Designing a minibinder against the nucleoid-associated protein KDK54_10330

The target is the nucleoid-associated protein KDK54_10330 from Leptospiraceae.

Target sequence: MLGKKLGQLSDTLSKMKDMKKQMAAAQKRIALIRVTATAGAGMVDVTVSGDGIVTNIKIKKELFEGDDVKMLEDLILSATNEALKKSKEAMAHELKSVTGGMDTSELGKMFGLDGD

Starting binder sequence: SPAGPLSPQQRALNAVYLAVNGPYLKEVQRLARELKEGGEDSERFRELEKEVREYAEEFERIKEAQRRSQ

All structures described here, and every gain, loss or tie, come from computation rather than measurement.

Round 1. With L35Q, V52I and Y55L, the binder ranks lower, and the starting design stays. In binder helix 1, Leu35 lies against the target's Lys5, Leu6 and Leu9, whereas polar Gln35 reaches only Lys5, hydrogen bonding to its backbone. In helix 2, Ile52 keeps target Leu13, but Leu55 holds only Met16, giving up Leu13 and a hydrogen bond to the Lys17 backbone. Lost hydrophobic cover may explain the drop, though no substitution is tested alone.

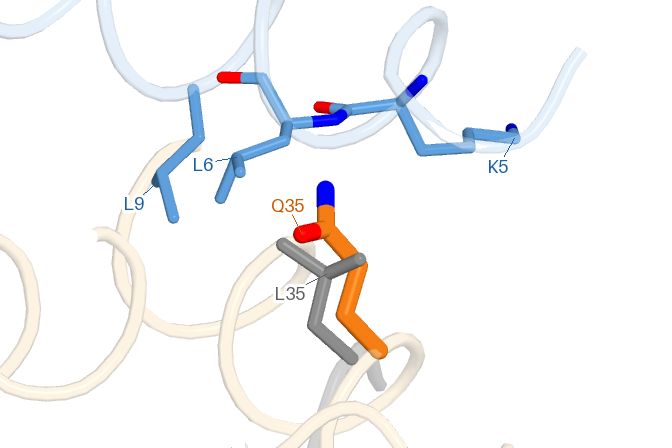
L35Q beside target Lys5, Leu6 and Leu9, with the old side chain in gray, the new one in orange and target residues in blue. Here and below, any dashes link polar atoms that lie close in one sampled model; a bond that most other predictions lack is treated as absent in the text.

Round 2. L13I and F45Y leave the ranking about where it was, so neither is kept. Binder Ile13, in helix 1, retains the target's Gln27 and Leu95 and trades Met91 for Met23 and Ile30. Tyr45, in helix 2, still meets target Leu6 but loses Leu9. Both side chains remain largely nonpolar and seem to rearrange the packing without improving it.

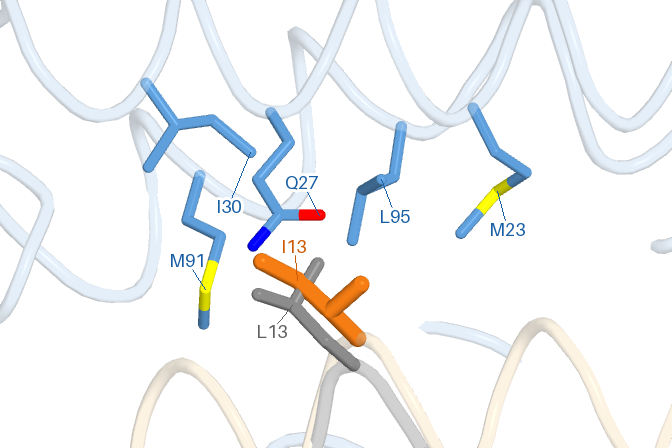
L13I with target Met23, Gln27, Ile30, Met91 and Leu95.

Round 3. The pair E34D and E51A ranks about level and is set aside. The shorter Asp34 preserves the salt bridge from binder helix 1 to target Lys5. Ala51, in helix 2, forfeits the salt bridge to target Lys17 and only grazes Leu13, which suggests that this charge pair contributes little.

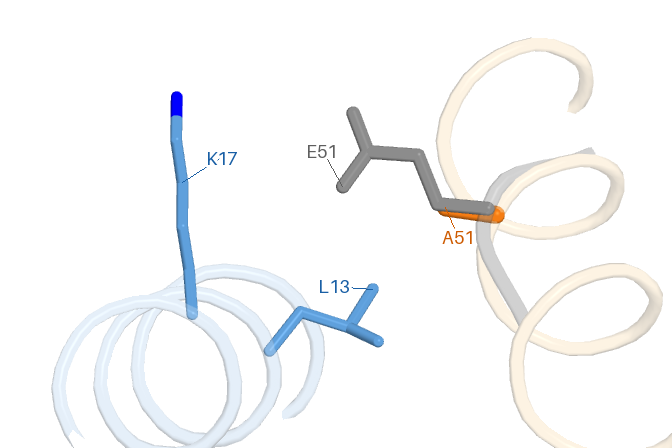
E51A near target Leu13 and Lys17.

Round 4. Q9V and V20S bring no real change in rank and are dropped. Near the start of binder helix 1, Val9 keeps the target's Asp51 and Met91 while exchanging Gly52 for Ile30. Further along, small, polar Ser20 has little of the contact that Val20 makes with target Met19 and Thr99. The effects may be minor, or they may cancel.

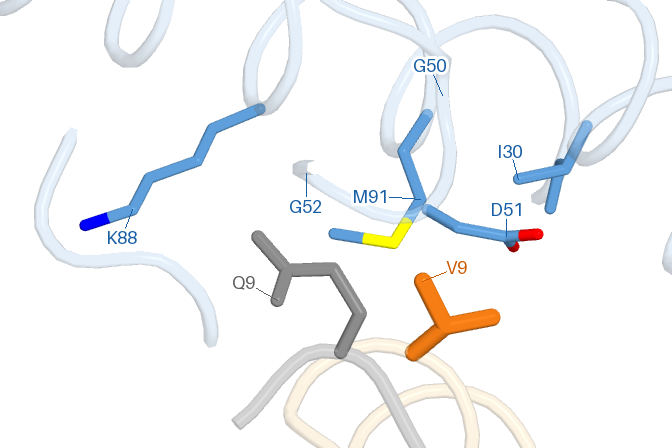
Q9V among target Ile30, Asp51, Gly52 and Met91.

Round 5. A variant carrying Q10E and E40I ties with the best design so far, which stays. Binder Gln10 only brushes target Gln27, and Glu10 finds no lasting partner. In the loop between the binder's helices, Ile40 settles against target Leu6, which Glu40 hardly reaches. A hydrophobic contact at this edge apparently adds little.

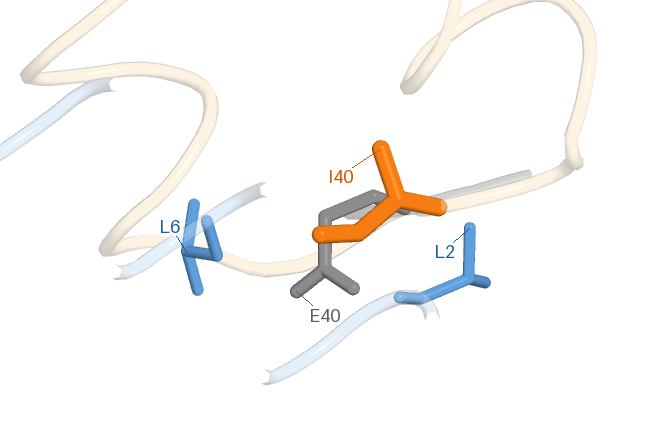
E40I beside target Leu2 and Leu6.

Round 6. After R44K and Y55F, both in binder helix 2, the rank is essentially unchanged and neither is retained. Lys44 lacks the hydrogen bond that Arg44 gives to target Ser10. Phe55, having no hydroxyl, loses the bond to the target's Lys17 backbone, but its ring rests on Leu13, Met16 and Lys17. Neither hydrogen bond looks essential.

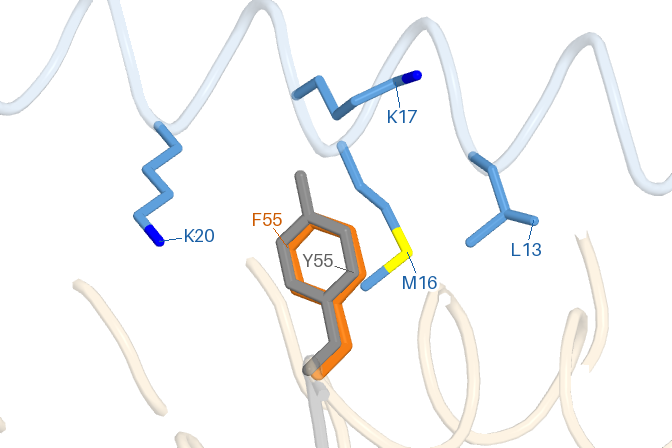
Y55F with target Leu13, Met16, Lys17 and Lys20.

Round 7. A12S, L25S and V28I, all in binder helix 1, rank about the same and are not carried forward. Ser12 stays on target Phe111 and adds a hydrogen bond to the Met110 backbone. Ser25, like Leu25, is barely within reach of target Met16. Ile28 covers the same target residues as Val28 (Leu9, Thr12, Leu13 and Met16), so its extra carbon finds no new partner.

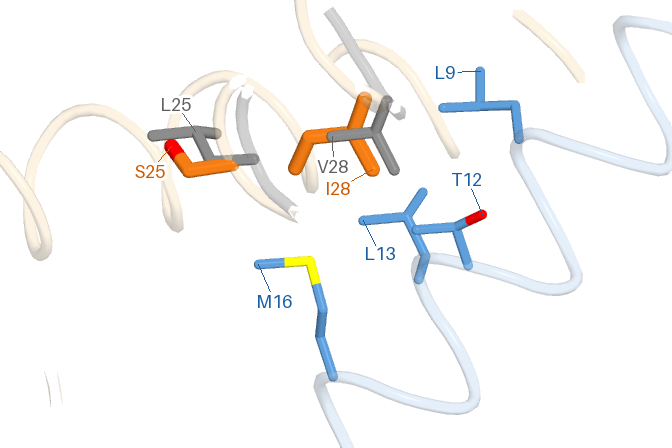
V28I and L25S facing target Leu9, Thr12, Leu13 and Met16.

Round 8. Combining L35I, V52I and Y55F makes no appreciable difference, and the starting design stays. Binder Ile35 keeps the target's Lys5, Leu6 and Leu9, Ile52 adds Leu9 to Leu13, and Phe55 covers Leu13, Met16 and Lys17. Round 1 alters the same positions and shares V52I, so its drop probably comes from Gln35, Leu55 or both, which cover less of the target's leucines.

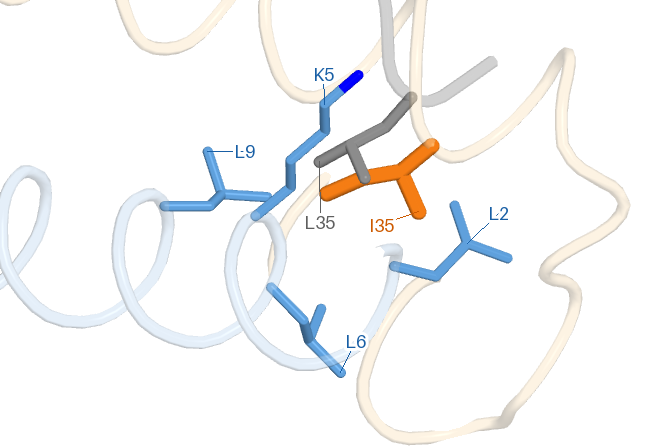
L35I against target Leu2, Lys5, Leu6 and Leu9.

Round 9. L35I with E40R also ranks on a par with the best design so far and is not adopted. Binder Ile35 holds the same target residues as Leu35 and extends to Leu2, which Arg40 now touches from the loop. Isoleucine again appears a fair replacement at position 35, but reaching Leu2 brings no evident reward.

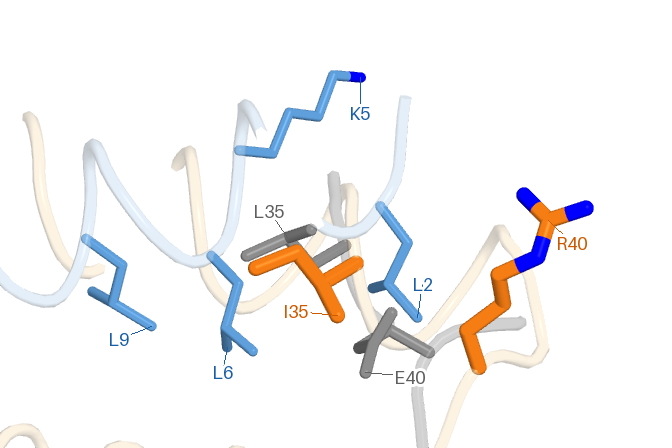
L35I and E40R near target Leu2, Lys5, Leu6 and Leu9.

Round 10. Q9N, F45R and E51M rank lower and are discarded. Binder Asn9 hydrogen bonds to the backbone of target Asp51 but, being shorter than glutamine, loses Gly52 and Met91. Arg45 keeps target Leu6 and loses Leu9, while neighboring binder Leu48 slips off Leu6. Met51 keeps target Leu13 without the Lys17 salt bridge, a loss tolerated in round 3. Likelier causes are the shorter reach at position 9 or the new charge beside the target's leucines.

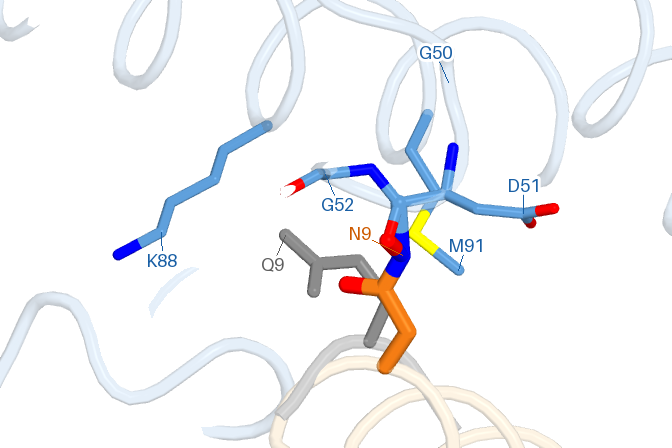
Q9N with target Asp51, Gly52, Lys88 and Met91.

Round 11. The rank holds roughly steady with L35M, R44H and L48K, and none is kept. Binder Met35 retains target Lys5 and Leu6 but not Leu9, and His44 exchanges the Ser10 hydrogen bond for contact with Leu6. Lys48, in helix 2, loses target Leu6 and Ser10 yet still lies along Leu9 and Leu13. Its long hydrocarbon stem may partly stand in for leucine.

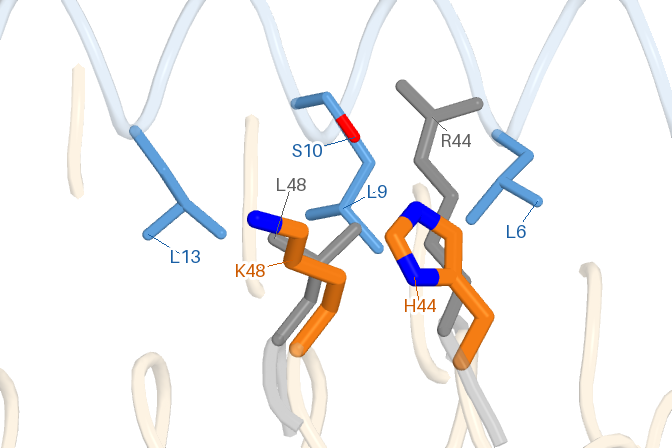
L48K and R44H beside target Leu6, Leu9, Ser10 and Leu13.

Round 12. V16F and V20K, midway along binder helix 1, give a similar rank and are left out. Phe16 keeps target Met23 and swaps Thr99 and Phe111 for Leu95, Val98, Met102, Leu107 and Met110. Lys20 keeps target Met19, adds Met102 and hydrogen bonds to the Thr99 backbone. The contacts do not explain why this broader packing earns nothing.

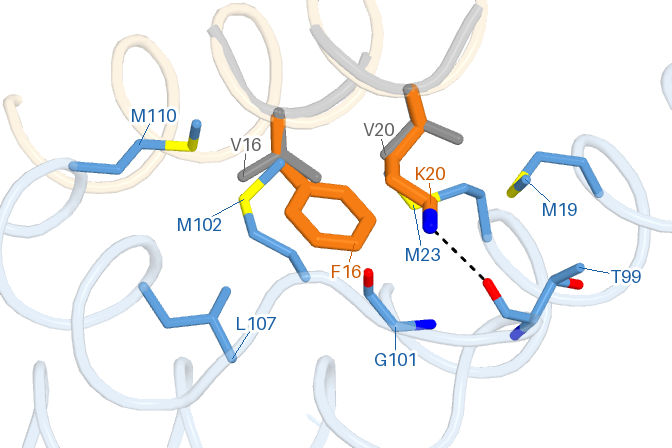
V16F and V20K among target Met19, Met23, Thr99, Met102, Leu107 and Met110.

Round 13. E40K and Y55Q rank neither higher nor lower to any real degree, so the starting design remains. In the binder's loop, Lys40 only skims target Leu6, as Glu40 does. Gln55 keeps target Met16 but loses Leu13 and the Lys17 backbone bond, just as Leu55 does in round 1. That these losses are tolerated here points toward Gln35 in the earlier drop, without proving it.

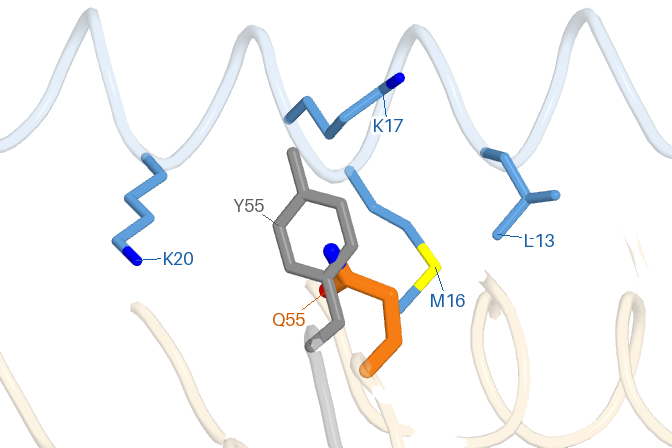
Y55Q near target Leu13, Met16, Lys17 and Lys20.

Round 14. With Y24I and E51V, the design again ranks about level and is not taken forward. In binder helix 1, Tyr24 spans the target's Thr12, Met16 and Met19, while the smaller Ile24 reaches only Met16. Val51 keeps target Leu13 and gives up the Lys17 salt bridge. Both the aromatic ring and the charge seem dispensable.

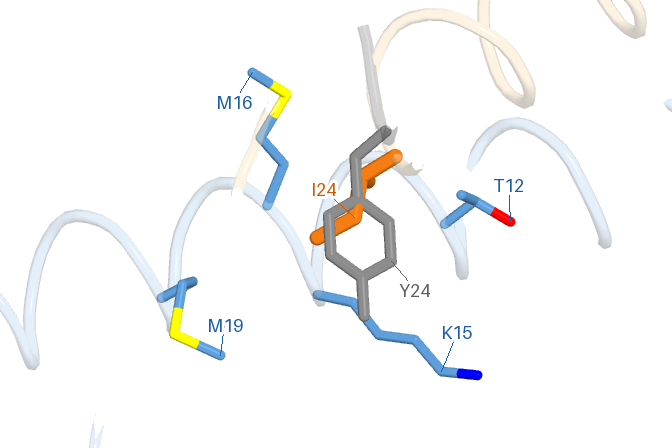
Y24I facing target Thr12, Lys15, Met16 and Met19.

Round 15. Q9H and A12M rank higher, and this variant becomes the best design so far. Binder His9 keeps the target's Asp51, Gly52 and Met91, adds packing on Lys88, and hydrogen bonds to Ser87 and the Lys88 backbone. Where Ala12 rests on target Phe111, the long, flexible Met12 lies along Lys88, Met91, Ala92 and Leu95. Together they plausibly anchor the start of helix 1 to this target helix, though their shares cannot be separated.

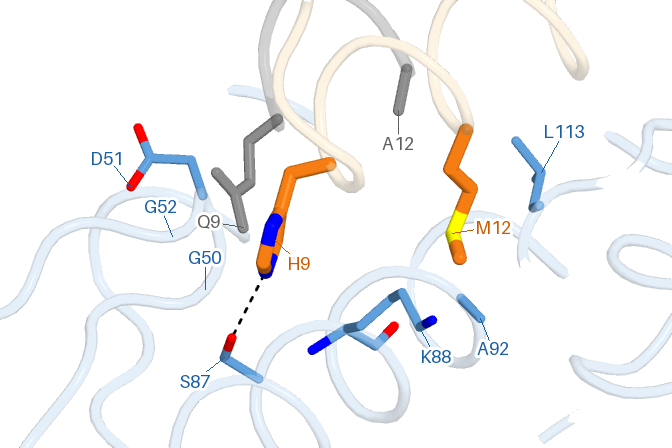
Q9H and A12M with target Asp51, Gly52, Ser87, Lys88 and Ala92.

Round 16. Adding V16A, N21M and Y24L ranks higher than the round 15 design, and all are carried forward. Binder Ala16 keeps target Leu95 but releases Met23, Thr99 and Leu107. Met21 packs against target Met16, which Asn21 scarcely meets, and binder Leu25 joins it there. Leu24 keeps target Lys15 and Met16 while losing Thr12 and Met19. The gain may come from a more hydrophobic surround for Met16, or from the new residues' strong preference for helices; no variant isolates either.

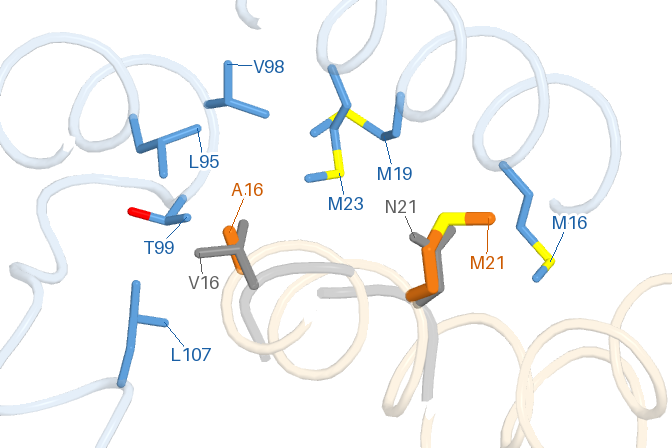
V16A and N21M with target Met16, Met19, Met23, Leu95, Thr99 and Leu107.

Round 17. M12L, V28A and G38Q rank about even with the round 16 design, which stays. Binder Leu12 keeps the target's Met91, Ala92, Leu95 and Thr104, trading Lys88 for Leu107, so leucine seems able to fill this site too. Ala28 largely withdraws from target Leu9, Thr12, Leu13 and Met16, while Gln38, at the end of helix 1, gains Leu2. The contacts leave it unclear why shrinking Val28 is tolerated.

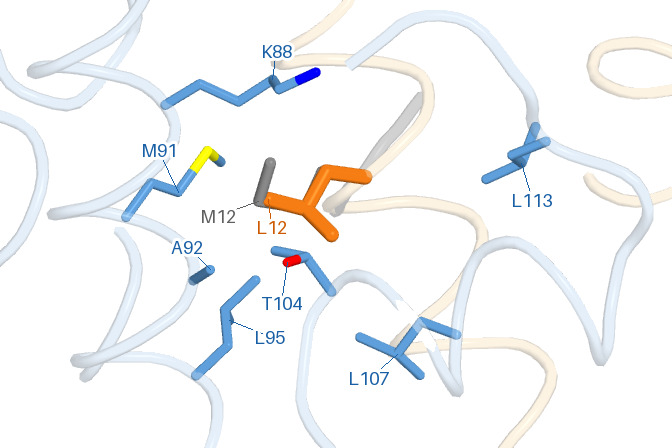
M12L among target Lys88, Met91, Ala92, Leu95, Thr104 and Leu107.

Round 18. The binder ranks lower with P8G, A19P and L25A, so they are rejected. Gly8, like Pro8, only grazes target Lys88. Pro19 loses Ala19's contact with target Phe111, and Ala25 all but leaves Met16. Elsewhere, binder Met12 loses target Leu95 and Val20 loses Val98. Proline lacks the backbone hydrogen that a helix needs, so distortion of helix 1 is a plausible cause, although the other substitutions may contribute.

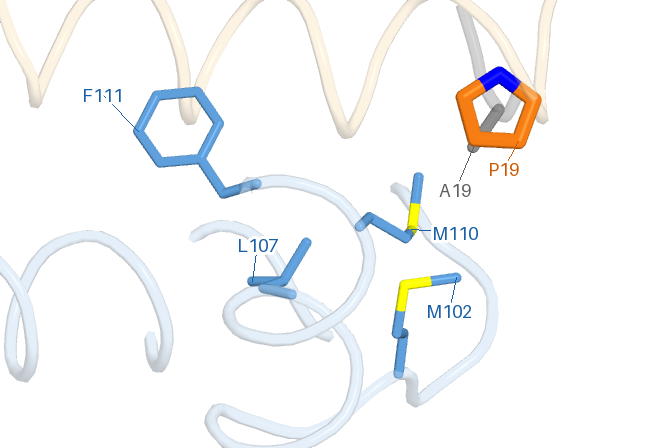
A19P near target Met102, Leu107, Met110 and Phe111.

Round 19. A32W, R44F and V52I leave the rank much the same and are not kept. Despite its bulk, binder Trp32 makes as little contact with target Leu9 as Ala32 does. Phe44 replaces the Ser10 hydrogen bond with packing on target Leu6, and Ile52 shifts from Leu13 to Leu9. Binder Phe45 meanwhile loses both Leu6 and Leu9, so the larger residues appear merely to redistribute the packing.

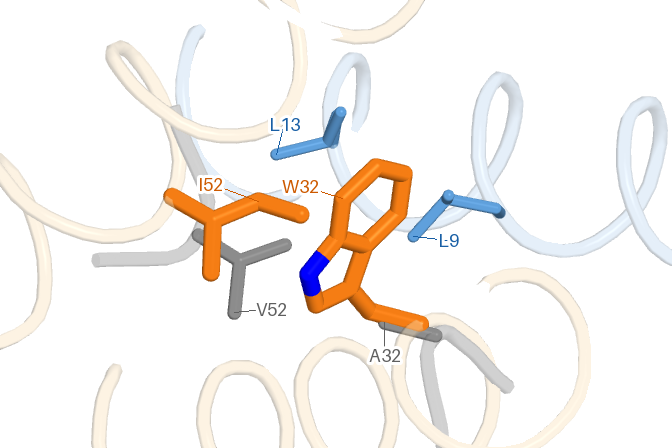
V52I and A32W beside target Leu9 and Leu13.

The best design overall is that of round 16, carrying Q9H, A12M, V16A, N21M and Y24L. It ranks far higher than the start, and its interface is predicted with confidence.

Final binder sequence: SPAGPLSPHQRMLNAAYLAVMGPLLKEVQRLARELKEGGEDSERFRELEKEVREYAEEFERIKEAQRRSQ

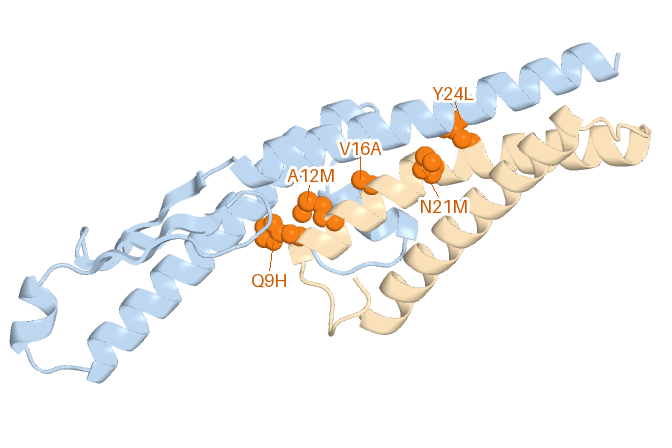
The final complex, with the target in pale blue, the binder in pale orange and side chains that differ from the start as orange spheres.

The predictions favor a mostly hydrophobic binder face, with a polar anchor at the start of helix 1. There, the favored pairing is His9, hydrogen bonded to target Ser87 beside the Asp51 and Gly52 loop, and a sizable nonpolar residue at position 12, methionine or possibly leucine, on target Met91, Ala92 and Leu95. Further along, they favor Met21 and Leu24 around target Met16, assisted by Leu25 and accompanied by a small Ala16. These preferences come from grouped substitutions and are best treated as sets.

The target's Leu6, Leu9 and Leu13 are covered by binder Val28, Leu31, Leu35, Phe45, Leu48, Val52 and Tyr55. Several of these tolerate change, but the predictions favor keeping position 35 nonpolar and are consistent with an aromatic ring at 45. The salt bridge to target Lys17 and the hydrogen bonds from binder Arg44 and Tyr55 appear optional, and extra bulk at binder positions 16, 32 and 40 shows no predicted benefit. The substitutions to be wary of, each seen only within a lower-ranking combination, are chiefly glutamine at 35, arginine at 45, asparagine at 9 and proline at 19, in the middle of helix 1.